# Walking a nanobody across an acetyltransferase surface

The target is an acetyltransferase from Actinomycetes, and the binder is a nanobody. The site poses a mixed problem: greasy and aromatic side chains lie close to several acids, and exposed strand backbone offers hydrogen bonds of its own. A binder must cover the greasy parts, answer the negative charge, and keep its loops in a shape that does both. Every structure and every verdict here is a model's computed opinion of the interface; nothing was measured at the bench.

Target sequence: MSEVKIRPTVGVAEYPELVKIWRSSVDASHDFLSEQDRDAIESKLASDYFPAVDLWVAELDGQPIGFSGVADGNLEMLFIAAAERGTGVGSALLAHAVRELGAIAVDVNEQNQQATAFYLNRGFEVTGRSDTDEAGRPYPLLHLKISRARPRPSRRRSGGWRQQ

Starting nanobody: QVQLQESGGGVVGPGGSLRLACAFSGRTSGIRVAAWFRQTPGEERDFVAAITWRRGKTSYGDFVEGRFTITRDNAKNTVNLQMNFLKPEDTADYYCAAFSFPLGALPTAYWGQGTQVTVSS

Computed backbone of the complex, before any changes:
Amino acid sequence: MSEVKIRPTVGVAEYPELVKIWRSSVDASHDFLSEQDRDAIESKLASDYFPAVDLWVAELDGQPIGFSGVADGNLEMLFIAAAERGTGVGSALLAHAVRELGAIAVDVNEQNQQATAFYLNRGFEVTGRSDTDEAGRPYPLLHLKISRARPRPSRRRSGGWRQQ
Amino acid sequence: QVQLQESGGGVVGPGGSLRLACAFSGRTSGIRVAAWFRQTPGEERDFVAAITWRRGKTSYGDFVEGRFTITRDNAKNTVNLQMNFLKPEDTADYYCAAFSFPLGALPTAYWGQGTQVTVSS
């Protein structure tokens, strides 16, 4: 039986596939984003954003189908290929991030109602709100924090490994 | 809102060392990751190194091969790149960057103006 595997990204060679996952997810769930904002962010993912984040990939039968990133206890990225929505991949990536990577907080676009419900149903609660995103764009954020006991880190978060 | 200023670039011989510094001013409360990138004329920008703001986890581009070390100095509010065993291929403009990654689709990057490193005989 095929089983979802969660692993670190293999690096730059994988980035184009992760960009496709990101775009399919955003197109399905972020109607509030202008096409111009989507295009601008997409054009910088592989060159600027992905190299600066420690990415973890959900893989099925050798195919990337989702990814996450955690920094400083904050879940910074969680994107599932649109075709894989509702299959449990998002829950698996979230559980891994909480249990293994020490995620305790997430910021979600308020207008992304599906993502908000996803986190609220999985032990997060609203702790705050910002009227704009970090760039000052008109995309309000909800600030969520896990309401249960802090998960034990599986390893120190500086890790004892470095991506080469 | 945050401002980044690089320093420490210069000319050095092959095998030499340089230490770059990125000074942060303004509001840093939303920053999750600081990084160094480099660019040679006519080429795409290369990732050099990143460090998470609070916990100090690091990542390096493949070409670094253990020669560079990124560190953060909270007291001086700087992010530093120690570059050792420099090669002519390391000649580039080096840029400091800071990233905020709100979940969803809308990451934000802030860039310094760059500092030139030249490795020549």
């Amino acid at each position: 039986m095929s089983e979802v595997k969660i692993r670190p990204t293999v690096g730059v060679a994988e980035y184009p596939e992760l960009v496709k996952i990101w775009r399919s997810s955003v197109d399905a769930s972020h109607d509030f984003l202008s096409e111009q904002d989507r295009d601008a962010i997409e054009s910088k993912l592989a060159s600027d954003y992905f190299p600066a984040v420690d990415l973890w990939v959900a893989e099925l039968d050798g195919q990337p189908i989702g990814f996450s990133g955690v920094a400083d206890g904050n879940l910074e990225m969680l994107f599932i290929a649109a075709a894989e929505r509702g299959t449990g991949v998002g829950s698996a990536l979230l559980a891994h991030a909480v249990r293994e990577l020490g995620a305790i907080a997430v910021d979600v676009n308020e207008q992304n109602q599906q993502a908000t419900a996803f986190y609220l149903n999985r032990g997060f609660e609203v702790t705050g709100r910002s009227d704009t995103d970090e760039a000052g764009r008109p995309y309000p954020l909800l600030h969520l924090k896990i309401s249960r006991a802090r998960p034990r880190p599986s390893r120190r978060r500086s890790g004892g490994w470095r991506q080469q | 809102q945050v401002q980044l200023q690089e320093s420490g670039g210069g000319v050095v011989g092959p095998g030499g060392s340089l230490r770059l510094a990125c000074a942060f001013s303004g509001r840093t409360s939303g920053i999750r990751v600081a990084a160094w990138f480099r660019q040679t004329p006519g080429e795409e920008r290369d990732f050099v190194a990143a460090i998470t703001w609070r916990r100090g986890k690091t990542s390096y581009g493949d070409f670094v091969e253990g020669r560079f070390t990124i560190t953060r100095d909270n007291a001086k509010n700087t992010v530093n790149l120690q570059m050792n065993f420099l090669k002519p291929e390391d000649t580039a403009d080096y840029y400091c960057a800071a990233f905020s990654f709100p979940l969803g689709a809308l990451p934000t990057a802030y860039w310094g103006q760059g500092t030139q490193v030249t490795v020549s005989s």

Residues are counted straight along each chain, not by an antibody numbering scheme. In the starting model, CDR3 did much of the work. The binder's Phe99 and Phe101 covered the target's Tyr49 and Ala52, and its Leu106 sat among Leu33, Ile41 and Tyr139. In CDR1, Arg32 formed salt bridges with the target's Glu76 and Asp107. In CDR2, Arg54 and Arg55 used their backbones to hydrogen-bond Asp72.

## 1. Leu103 to Ser

The edit fell in the middle of CDR3. Leu103 rested against the target's Met77, Leu78, Val106 and Tyr119, and its backbone paired with that of Asp107. How would a small polar residue fare there?

The serine version was superior by the score and became the best design so far. Ser103 touched Val108 and hydrogen-bonded Asn109, while the neighboring Gly104 gained backbone hydrogen bonds to Trp22 and Glu76. A likely reason is that serine can hydrogen-bond to an asparagine side chain, which leucine cannot.

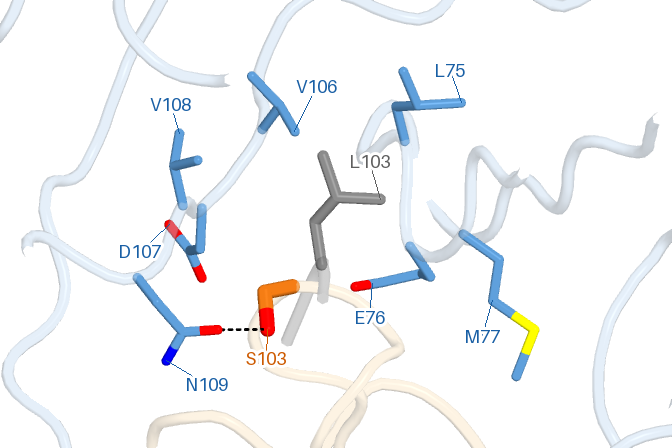
Leu103 to Ser, with the old side chain in gray, the new one in orange and target residues including Met77, Asp107 and Asn109 in blue. Here and below, any dashes link polar atoms that lie close in one sampled model; the discussion ignores those that don't recur across predictions.

## 2. Arg54 to His and Phe99 to Val

Arg54, in CDR2, lay against the target's Asp72 and hydrogen-bonded it through its backbone. Phe99, early in CDR3, covered Asp48, Tyr49 and Ala52. This step changed both.

The pair underperformed in silico, so the best design so far was kept. His54 held the backbone bond and added one from its side chain, but Thr52 lost its own hydrogen bond to Asp72. Val99 still met Tyr49 and Ala52 but no longer Asp48. Valine's smaller, non-aromatic surface may have covered the patch less well, though the two edits were not separated.

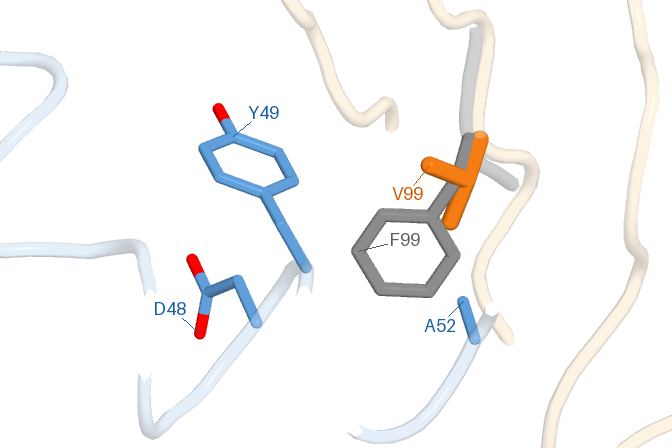
Phe99 to Val, beside the target's Asp48, Tyr49 and Ala52.

## 3. Phe101 to Val

Phe101, in CDR3, spread over the target's Tyr49, Ala52, Val53, Glu76 and Met77. The edit kept a greasy side chain but made it much smaller.

It was a far poorer predicted binder and was dropped. Val101 only grazed Glu76. Farther away, Ala50 and Thr52 lost their contact with the target's Trp161, and Arg55 lost a backbone hydrogen bond to Gln163; a new salt bridge from Lys57 to Asp54 did not make up for this. Valine was probably too small to cover the ground phenylalanine had held.

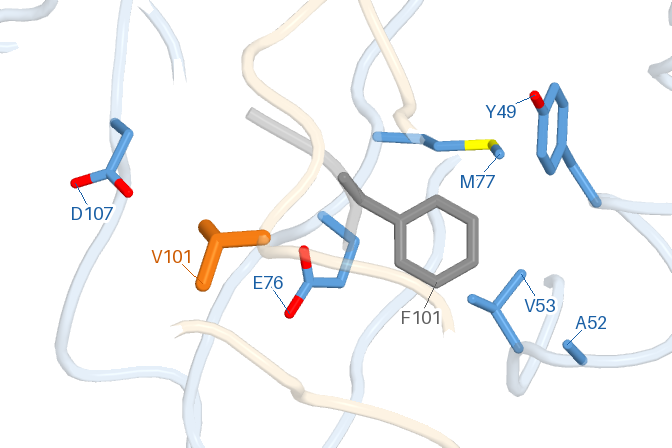
Phe101 to Val, near the target's Tyr49, Ala52, Val53, Glu76 and Met77.

## 4. Arg32 to His

Arg32, in CDR1, lay along the target's Asn74 and Glu76 and formed salt bridges with Glu76 and Asp107. Histidine is shorter and carries a full positive charge less readily.

The score hardly moved, and the best design so far stayed in place. His32 made only light contact with Asp72, Asn74 and Glu76. Ser103 also lost its touch on Val108 and its bond to Asn109, and Gly104 its bond to Trp22. The contacts do not explain why so many losses were predicted to cost so little.

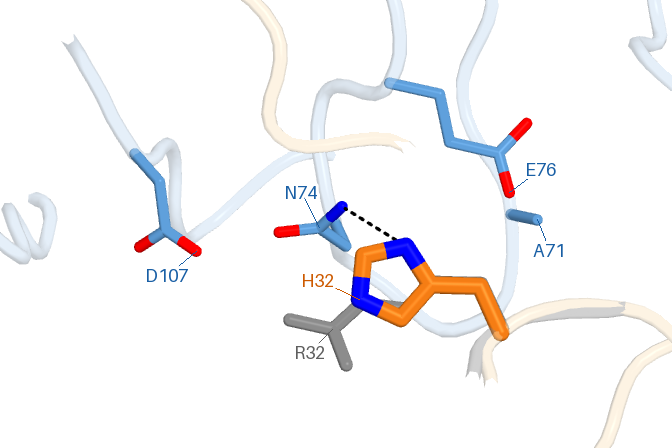
Arg32 to His, facing the target's Asn74, Glu76 and Asp107.

## 5. Ile51 to Tyr, Phe101 to Ile, Leu106 to Tyr and Thr108 to Pro

Ile51, in CDR2, only brushed the target's Gln164. The other three edits were in CDR3: Phe101 covered the patch around Tyr49 and Ala52, Leu106 sat against Leu33, Arg137 and Tyr139 with a backbone bond to Arg137, and Thr108 hydrogen-bonded Arg137 through its side chain.

The predicted effect was strongly negative, and the set was discarded. The model could not place the new side chains reliably, so there are no new contacts to interpret. Which edit did the damage cannot be told.

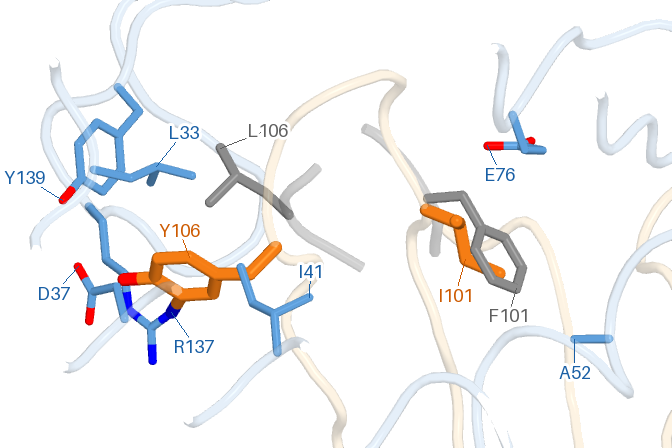
Leu106 to Tyr and Phe101 to Ile, near the target's Leu33, Ala52, Arg137 and Tyr139.

## 6. Ser29 to Thr and Val33 to Pro

Both edits were in CDR1. Ser29 made slight contact with the target's Glu134, and Val33 rested on Ala52.

Together they were expected to hurt badly, and the best design so far was unchanged. Pro33 still met Ala52, but Thr29 had no lasting contact and the whole binder shifted. Arg32 came away from Glu76, Ala50 from Trp161, and Thr52 lost its bond to Asp72. New polar contacts, from Lys57 to Asp54, Ser103 to Tyr119 and Gly104's backbone to His30, did not compensate. Proline's rigidity may have disturbed the loop.

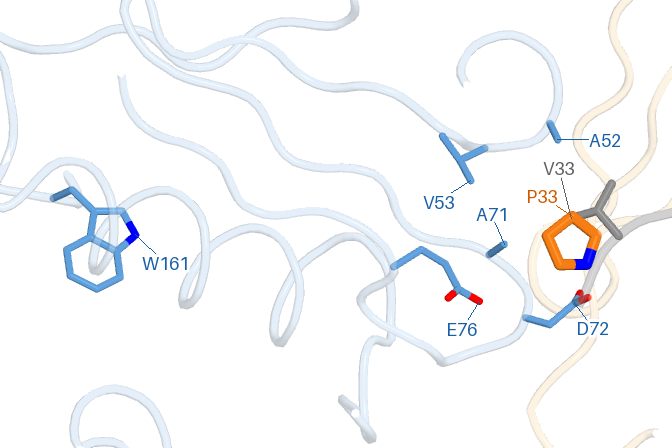
Val33 to Pro, near the target's Ala52, Asp72, Glu76 and Trp161.

## 7. Val33 to Pro, Gly56 to Ala, Ser59 to Arg and Ala109 to Val

Val33, in CDR1, touched the target's Ala52. In CDR2, Gly56 lightly met Asp72 and residues 162 to 164, and Ser59 lay on Trp161. Ala109, late in CDR3, sat on Tyr49.

This combination was far inferior by the score and was not kept. Arg59 looked busy: a salt bridge with Asp54, hydrogen bonds to Tyr15 and to the backbone of Pro51 and Val53. Pro33 and Val109 kept their old partners, while Ala56 met only Asp72. Meanwhile Ala50 and Thr52 lost Trp161. Arginine's bulk may have displaced its neighbors, but the four edits cannot be told apart.

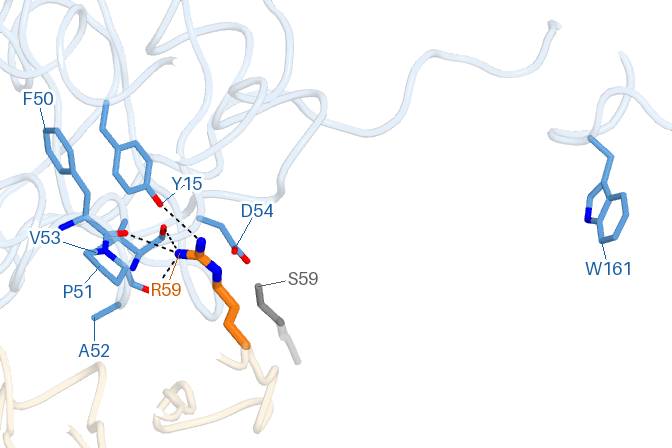
Ser59 to Arg, near the target's Tyr15, Pro51, Asp54 and Trp161.

## 8. Gly30 to Leu, Ser103 to Phe, Leu106 to Val and Tyr110 to Phe

Gly30, in CDR1, skimmed the target's Glu134. In CDR3, Ser103 bonded Asn109, Leu106 sat against Leu33, Arg137 and Tyr139, and Tyr110 hydrogen-bonded the backbone of Glu134 through its side chain.

The group greatly underperformed in silico, leaving the best design so far as it was. Leu30 settled on Glu134 and Phe103 on Asp107 and Leu141. Val106 reached Ile41 as well as its old partners but lost its backbone bond to Arg137, and Phe110 barely met Glu134. Phenylalanine has no hydroxyl or other polar group, which probably explains the hydrogen bonds lost at 103 and 110; each edit's share of the result is unknown.

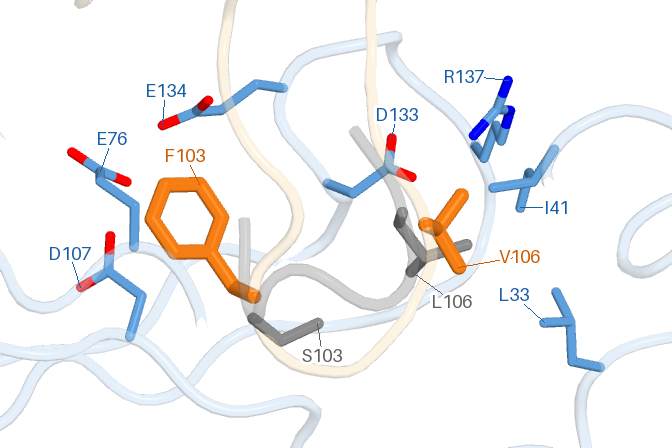
Leu106 to Val and Ser103 to Phe, near the target's Leu33, Ile41, Asp107 and Arg137.

## 9. Ser29 to Asn, Ile51 to Leu, Ser100 to Tyr and Leu106 to Ala

Ser29 in CDR1 and Ile51 in CDR2 made only faint contact, with the target's Glu134 and Gln164. Ser100, in CDR3, rested on Glu134, and Leu106 filled its place by Leu33, Arg137 and Tyr139.

Taken together, the edits left the score about level, and the earlier design was retained. Tyr100 stayed on Glu134, Asn29 still only skimmed it, and Leu51 met nothing steadily. Ala106 kept the backbone bond to Arg137 but lost the side-chain contacts. Whether small effects canceled or none mattered, the contacts do not say.

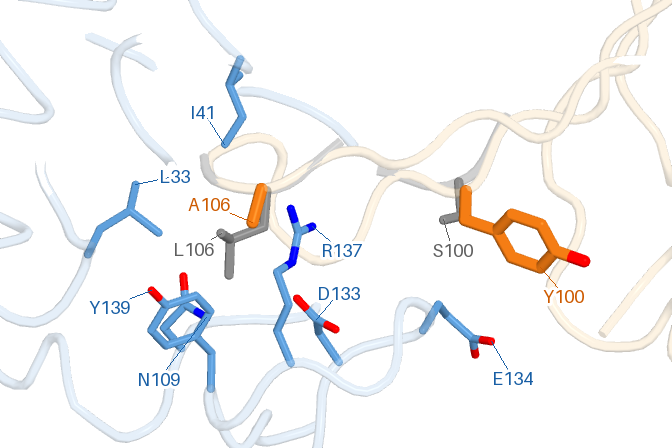
Leu106 to Ala and Ser100 to Tyr, near the target's Leu33, Glu134, Arg137 and Tyr139.

## 10. Lys57 to Trp and Gly104 to Val

Lys57, in CDR2, touched the target's Arg162 and Gln163. Gly104, in CDR3, used its backbone to bond Trp22 and Glu76. Both became larger and greasier in this step.

The double edit was a better predicted binder and became the best design so far. Trp57 spread across Arg155, Arg156, Arg157, Ser158, Trp161, Arg162 and Gln163. Val104 covered Glu76 and Met77, with its backbone now paired to Asp107. Some contacts went, including those of Ser100 with Glu134 and Phe101 with Tyr49. Tryptophan plausibly suits this arginine-rich stretch because it is broad and aromatic and, unlike lysine, brings no like charge. The share owed to Val104 is unknown.

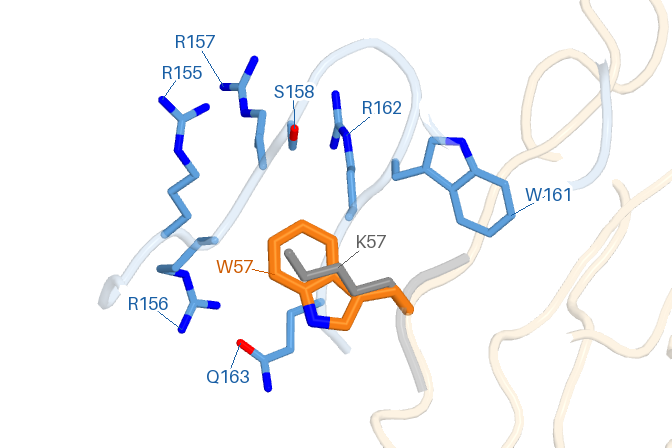
Lys57 to Trp, over the target's Arg155, Arg156, Arg157, Trp161 and Arg162.

## 11. Ser103 to Leu and Thr108 to Met

Both residues were in CDR3 and used their side chains for hydrogen bonds: Ser103 to the target's Asn109, Thr108 to Arg137. The first edit restored the starting residue at 103, in a changed setting.

The predicted effect was negative, and the best design so far held. Leu103 leaned on Glu76 and Met77, and Met108 on Ala135. Phe101 regained Tyr49 and Ala52, while Pro102 lost Asp133 and Ala105 lost His30. The likeliest cost is the two hydrogen bonds, which neither greasy side chain could replace.

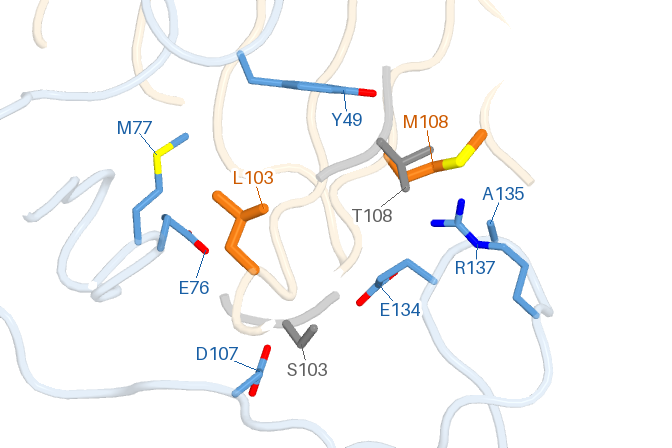
Ser103 to Leu and Thr108 to Met, near the target's Glu76, Met77, Ala135 and Arg137.

## 12. Phe101 to Gly, Ala105 to Val, Leu106 to Asp and Tyr110 to Asn

All four edits were in CDR3. Phe101 now lay on the target's Val53 and Glu76, Ala105 on His30 and Phe79, and Leu106 on Leu33 and Tyr139; Tyr110 just reached Glu134.

The result was a far poorer predicted binder, and the set went no further. No new side chain could be placed with any assurance. Removing one large greasy side chain and putting a charge in place of another may have contributed, but the edits were never separated.

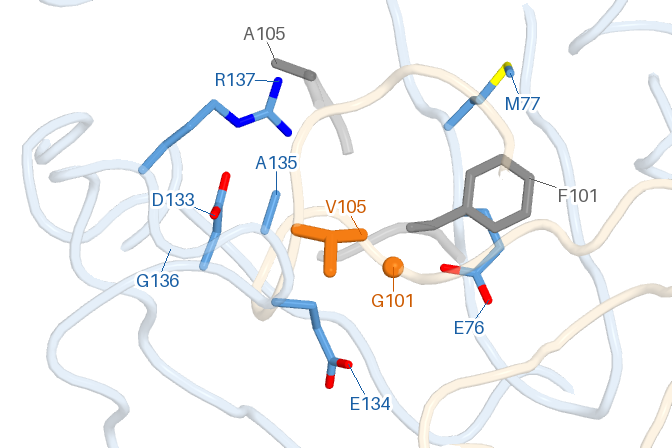
Phe101 to Gly and Ala105 to Val, laid onto the earlier design's pose near the target's Glu76, Met77 and Arg137.

## 13. Ser59 to Pro

Ser59, at the end of CDR2, hydrogen-bonded the backbone of the target's Gly160 through its side chain and lay against Trp161.

The proline version was inferior by the score, so serine stayed. Pro59 moved onto Ala52 and the binder shifted. Trp57 picked up Val53 and Asp54, and Phe101 picked up Tyr49, but Val33 lost Ala52, and Ala50 and Thr52 lost Trp161. Proline has no hydroxyl with which to hold Gly160, which may have loosened this edge.

## 14. Pro102 to Arg

Pro102, in CDR3, rested on the target's Asp133, with other acids within reach of a longer side chain.

The outcome was about even, and the best design so far was not replaced. Yet Arg102 formed salt bridges with Asp107 and Glu134, hydrogen-bonded His143 and lay along Leu141. Ser100 regained Glu134 and Phe101 regained Tyr49, while Ser103 lost Val108. Opposite charges account for the salt bridges; the contacts do not show why they brought no predicted gain.

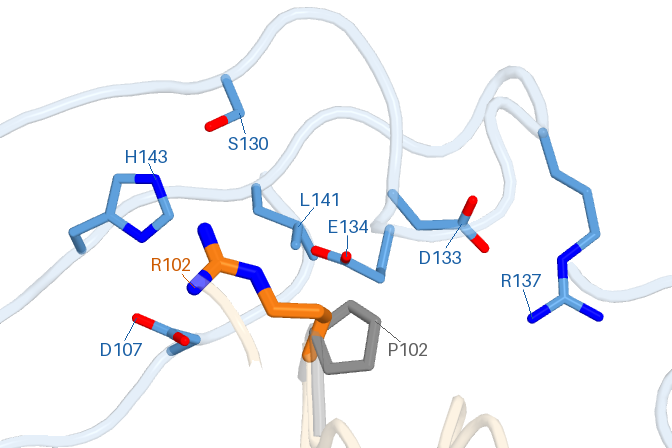
Pro102 to Arg, near the target's Asp107, Glu134, Leu141 and His143.

## 15. Arg27 to Leu and Ser103 to Asp

Arg27, near CDR1, made slight contact with the target's Glu134. Ser103, in CDR3, touched Val108 and hydrogen-bonded Asn109.

This pair was expected to hurt, and it was set aside. Leu27 had no steady partner. Asp103 bonded Asn109 at both side chain and backbone, and Pro102, Val104 and Ala109 each gained a contact. Charge may explain why that was not enough: the edits removed a positive side chain and added a negative one on an already acidic surface.

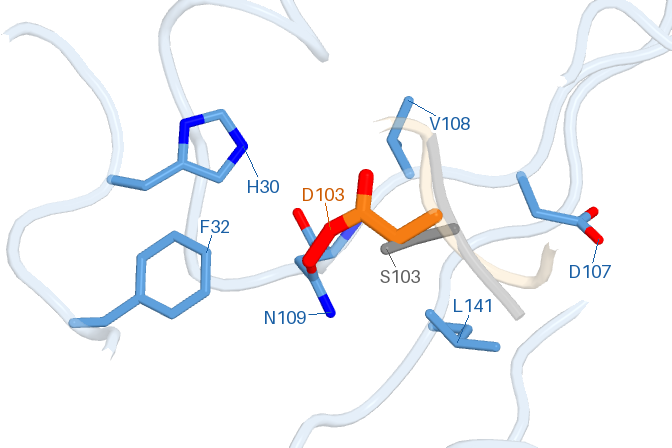
Ser103 to Asp, near the target's Asp107, Val108 and Asn109.

## 16. Ala109 to Leu

Ala109, late in CDR3, only just met the target's Tyr49. Leucine offered more greasy surface at the same spot.

It underperformed in silico, and alanine remained. Leu109 did gain contact with Asp48 and Tyr49, and Val104 and Leu106 reached Phe79 and Ile41. In exchange, Arg32 came off Glu76, Ser59 lost its bond to Gly160, and Ser103 lost Val108. The added bulk may have unsettled contacts elsewhere.

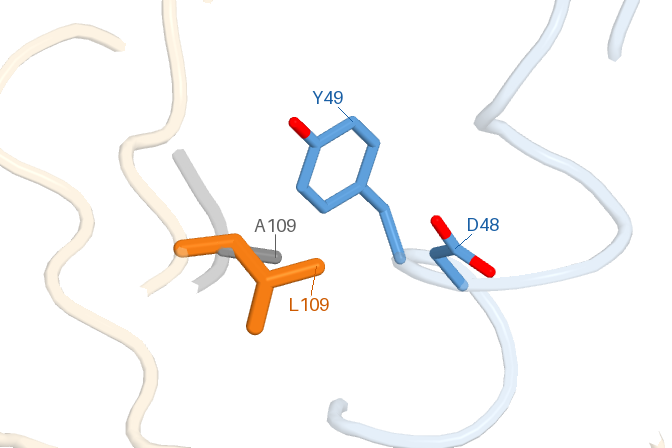
Ala109 to Leu, beside the target's Asp48 and Tyr49.

## 17. Arg32 to Ile, Thr58 to Val, Ser103 to His and Thr108 to Ser

In CDR1, Arg32 bonded the target's Asn74 and formed salt bridges with Glu76 and Asp107. In CDR2, Thr58 paired backbone to backbone with Arg162. In CDR3, Ser103 bonded Asn109 and Thr108 bonded Arg137.

The predicted effect was severely negative, and all four edits were abandoned. Ile32 met Ala71 and Glu76 without any salt bridge. Val58 kept its backbone pairing, His103 bonded Tyr119 and the backbone of Leu78, and Ser108 made only light contact. Losing Arg32's charge may have hurt, but histidine there had cost almost nothing, so it is unlikely to be the whole story.

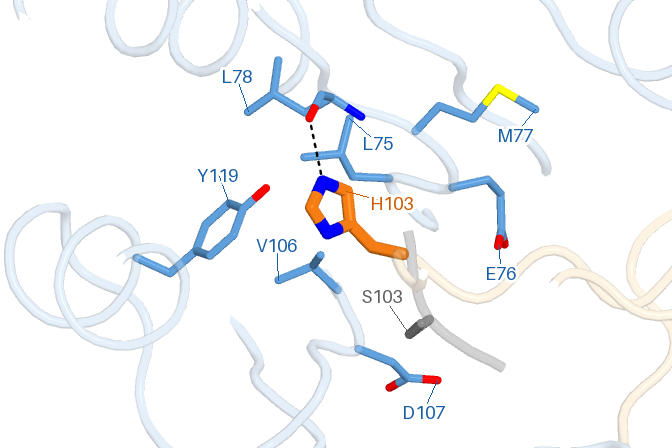
Ser103 to His, near the target's Leu78, Val106, Asp107 and Tyr119.

## 18. Ser100 to Lys, Phe101 to Ser, Pro102 to Leu and Ala105 to Gly

These four edits recast CDR3. Ser100 had no steady partner, Phe101 lay on the target's Val53 and Glu76, Pro102 on Asp133, and Ala105 on His30 and Phe79.

The new loop was superior by the score and became the best design so far. Lys100 formed a salt bridge with Glu134. Leu102 covered Tyr49, Ala52, Val53 and Glu76, while Ser101 and Gly105 made only light contact. The backbones of Leu102 and Ser103 bonded Glu76, and that of Val104 bonded Trp22. Arg32, Val33 and Ser59 each lost a contact. Leu102 seems to have taken over the greasy patch that Phe101 had served, though the four edits cannot be ranked.

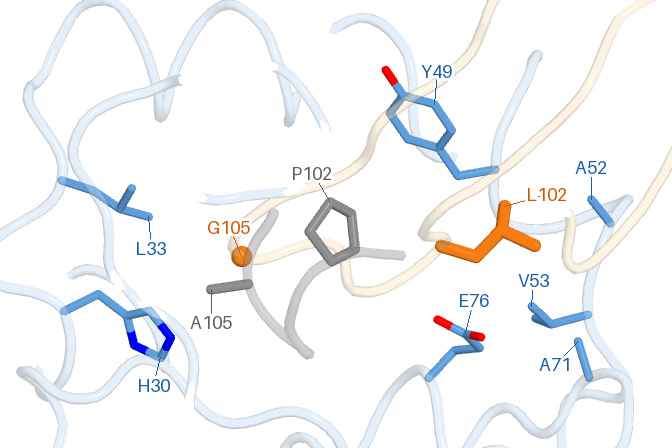
Pro102 to Leu and Ala105 to Gly, with the old binder laid onto the new pose near the target's Tyr49, Ala52, Val53 and Glu76.

## The design that came out on top

The last accepted design was the overall best, and by the score far superior to the start. It carried Trp57, Lys100, Ser101, Leu102, Ser103, Val104 and Gly105.

Final nanobody: QVQLQESGGGVVGPGGSLRLACAFSGRTSGIRVAAWFRQTPGEERDFVAAITWRRGWTSYGDFVEGRFTITRDNAKNTVNLQMNFLKPEDTADYYCAAFKSLSVGLPTAYWGQGTQVTVSS

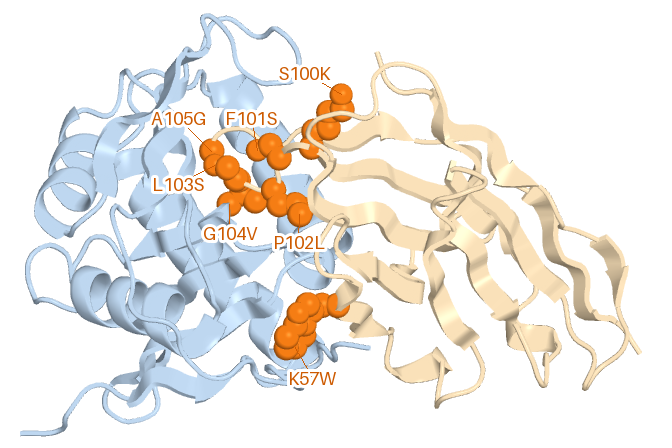
The whole final complex, with the target in pale blue, the binder in pale orange and the side chains that differ from the start as orange spheres.

## What this target wants from a binder

The predictions favor a greasy side chain in mid-CDR3 over the target's Tyr49, Ala52 and Val53. Phe101 filled that role first and Leu102 later; valine at 101, with nothing to replace the phenylalanine, was much worse. Beside it, position 103 favored a small polar serine. Leucine, phenylalanine, aspartate and histidine all appeared there in losing designs, though always alongside other edits. Val104 and Gly105 came in with winning groups, so their own value is unproven.

Near the target's arginine-rich stretch, a broad aromatic at 57 looks favorable, with the same caution, since it arrived with Val104. Ser59 is best left alone: proline by itself lowered the score, and arginine was part of a losing set. Ala109 is best kept small, as leucine lost even while adding contacts.

Against the acids, Lys100 suits Glu134, and Arg32 faces Glu76 and Asp107. Charge pairing is no guarantee, however: histidine at 32 and arginine at 102 each left the score about level. Adding negative charge near these acids looks unwise, though it was tried only in company.

Proline at 33 is worth avoiding, with some doubt, because both sets containing it lost heavily. Leu106 is less settled: its replacements mostly sat in losing groups, yet alanine was in one that held level. The broadest lesson is that new contacts alone did not predict success; an edit also had to leave the surrounding interface in place.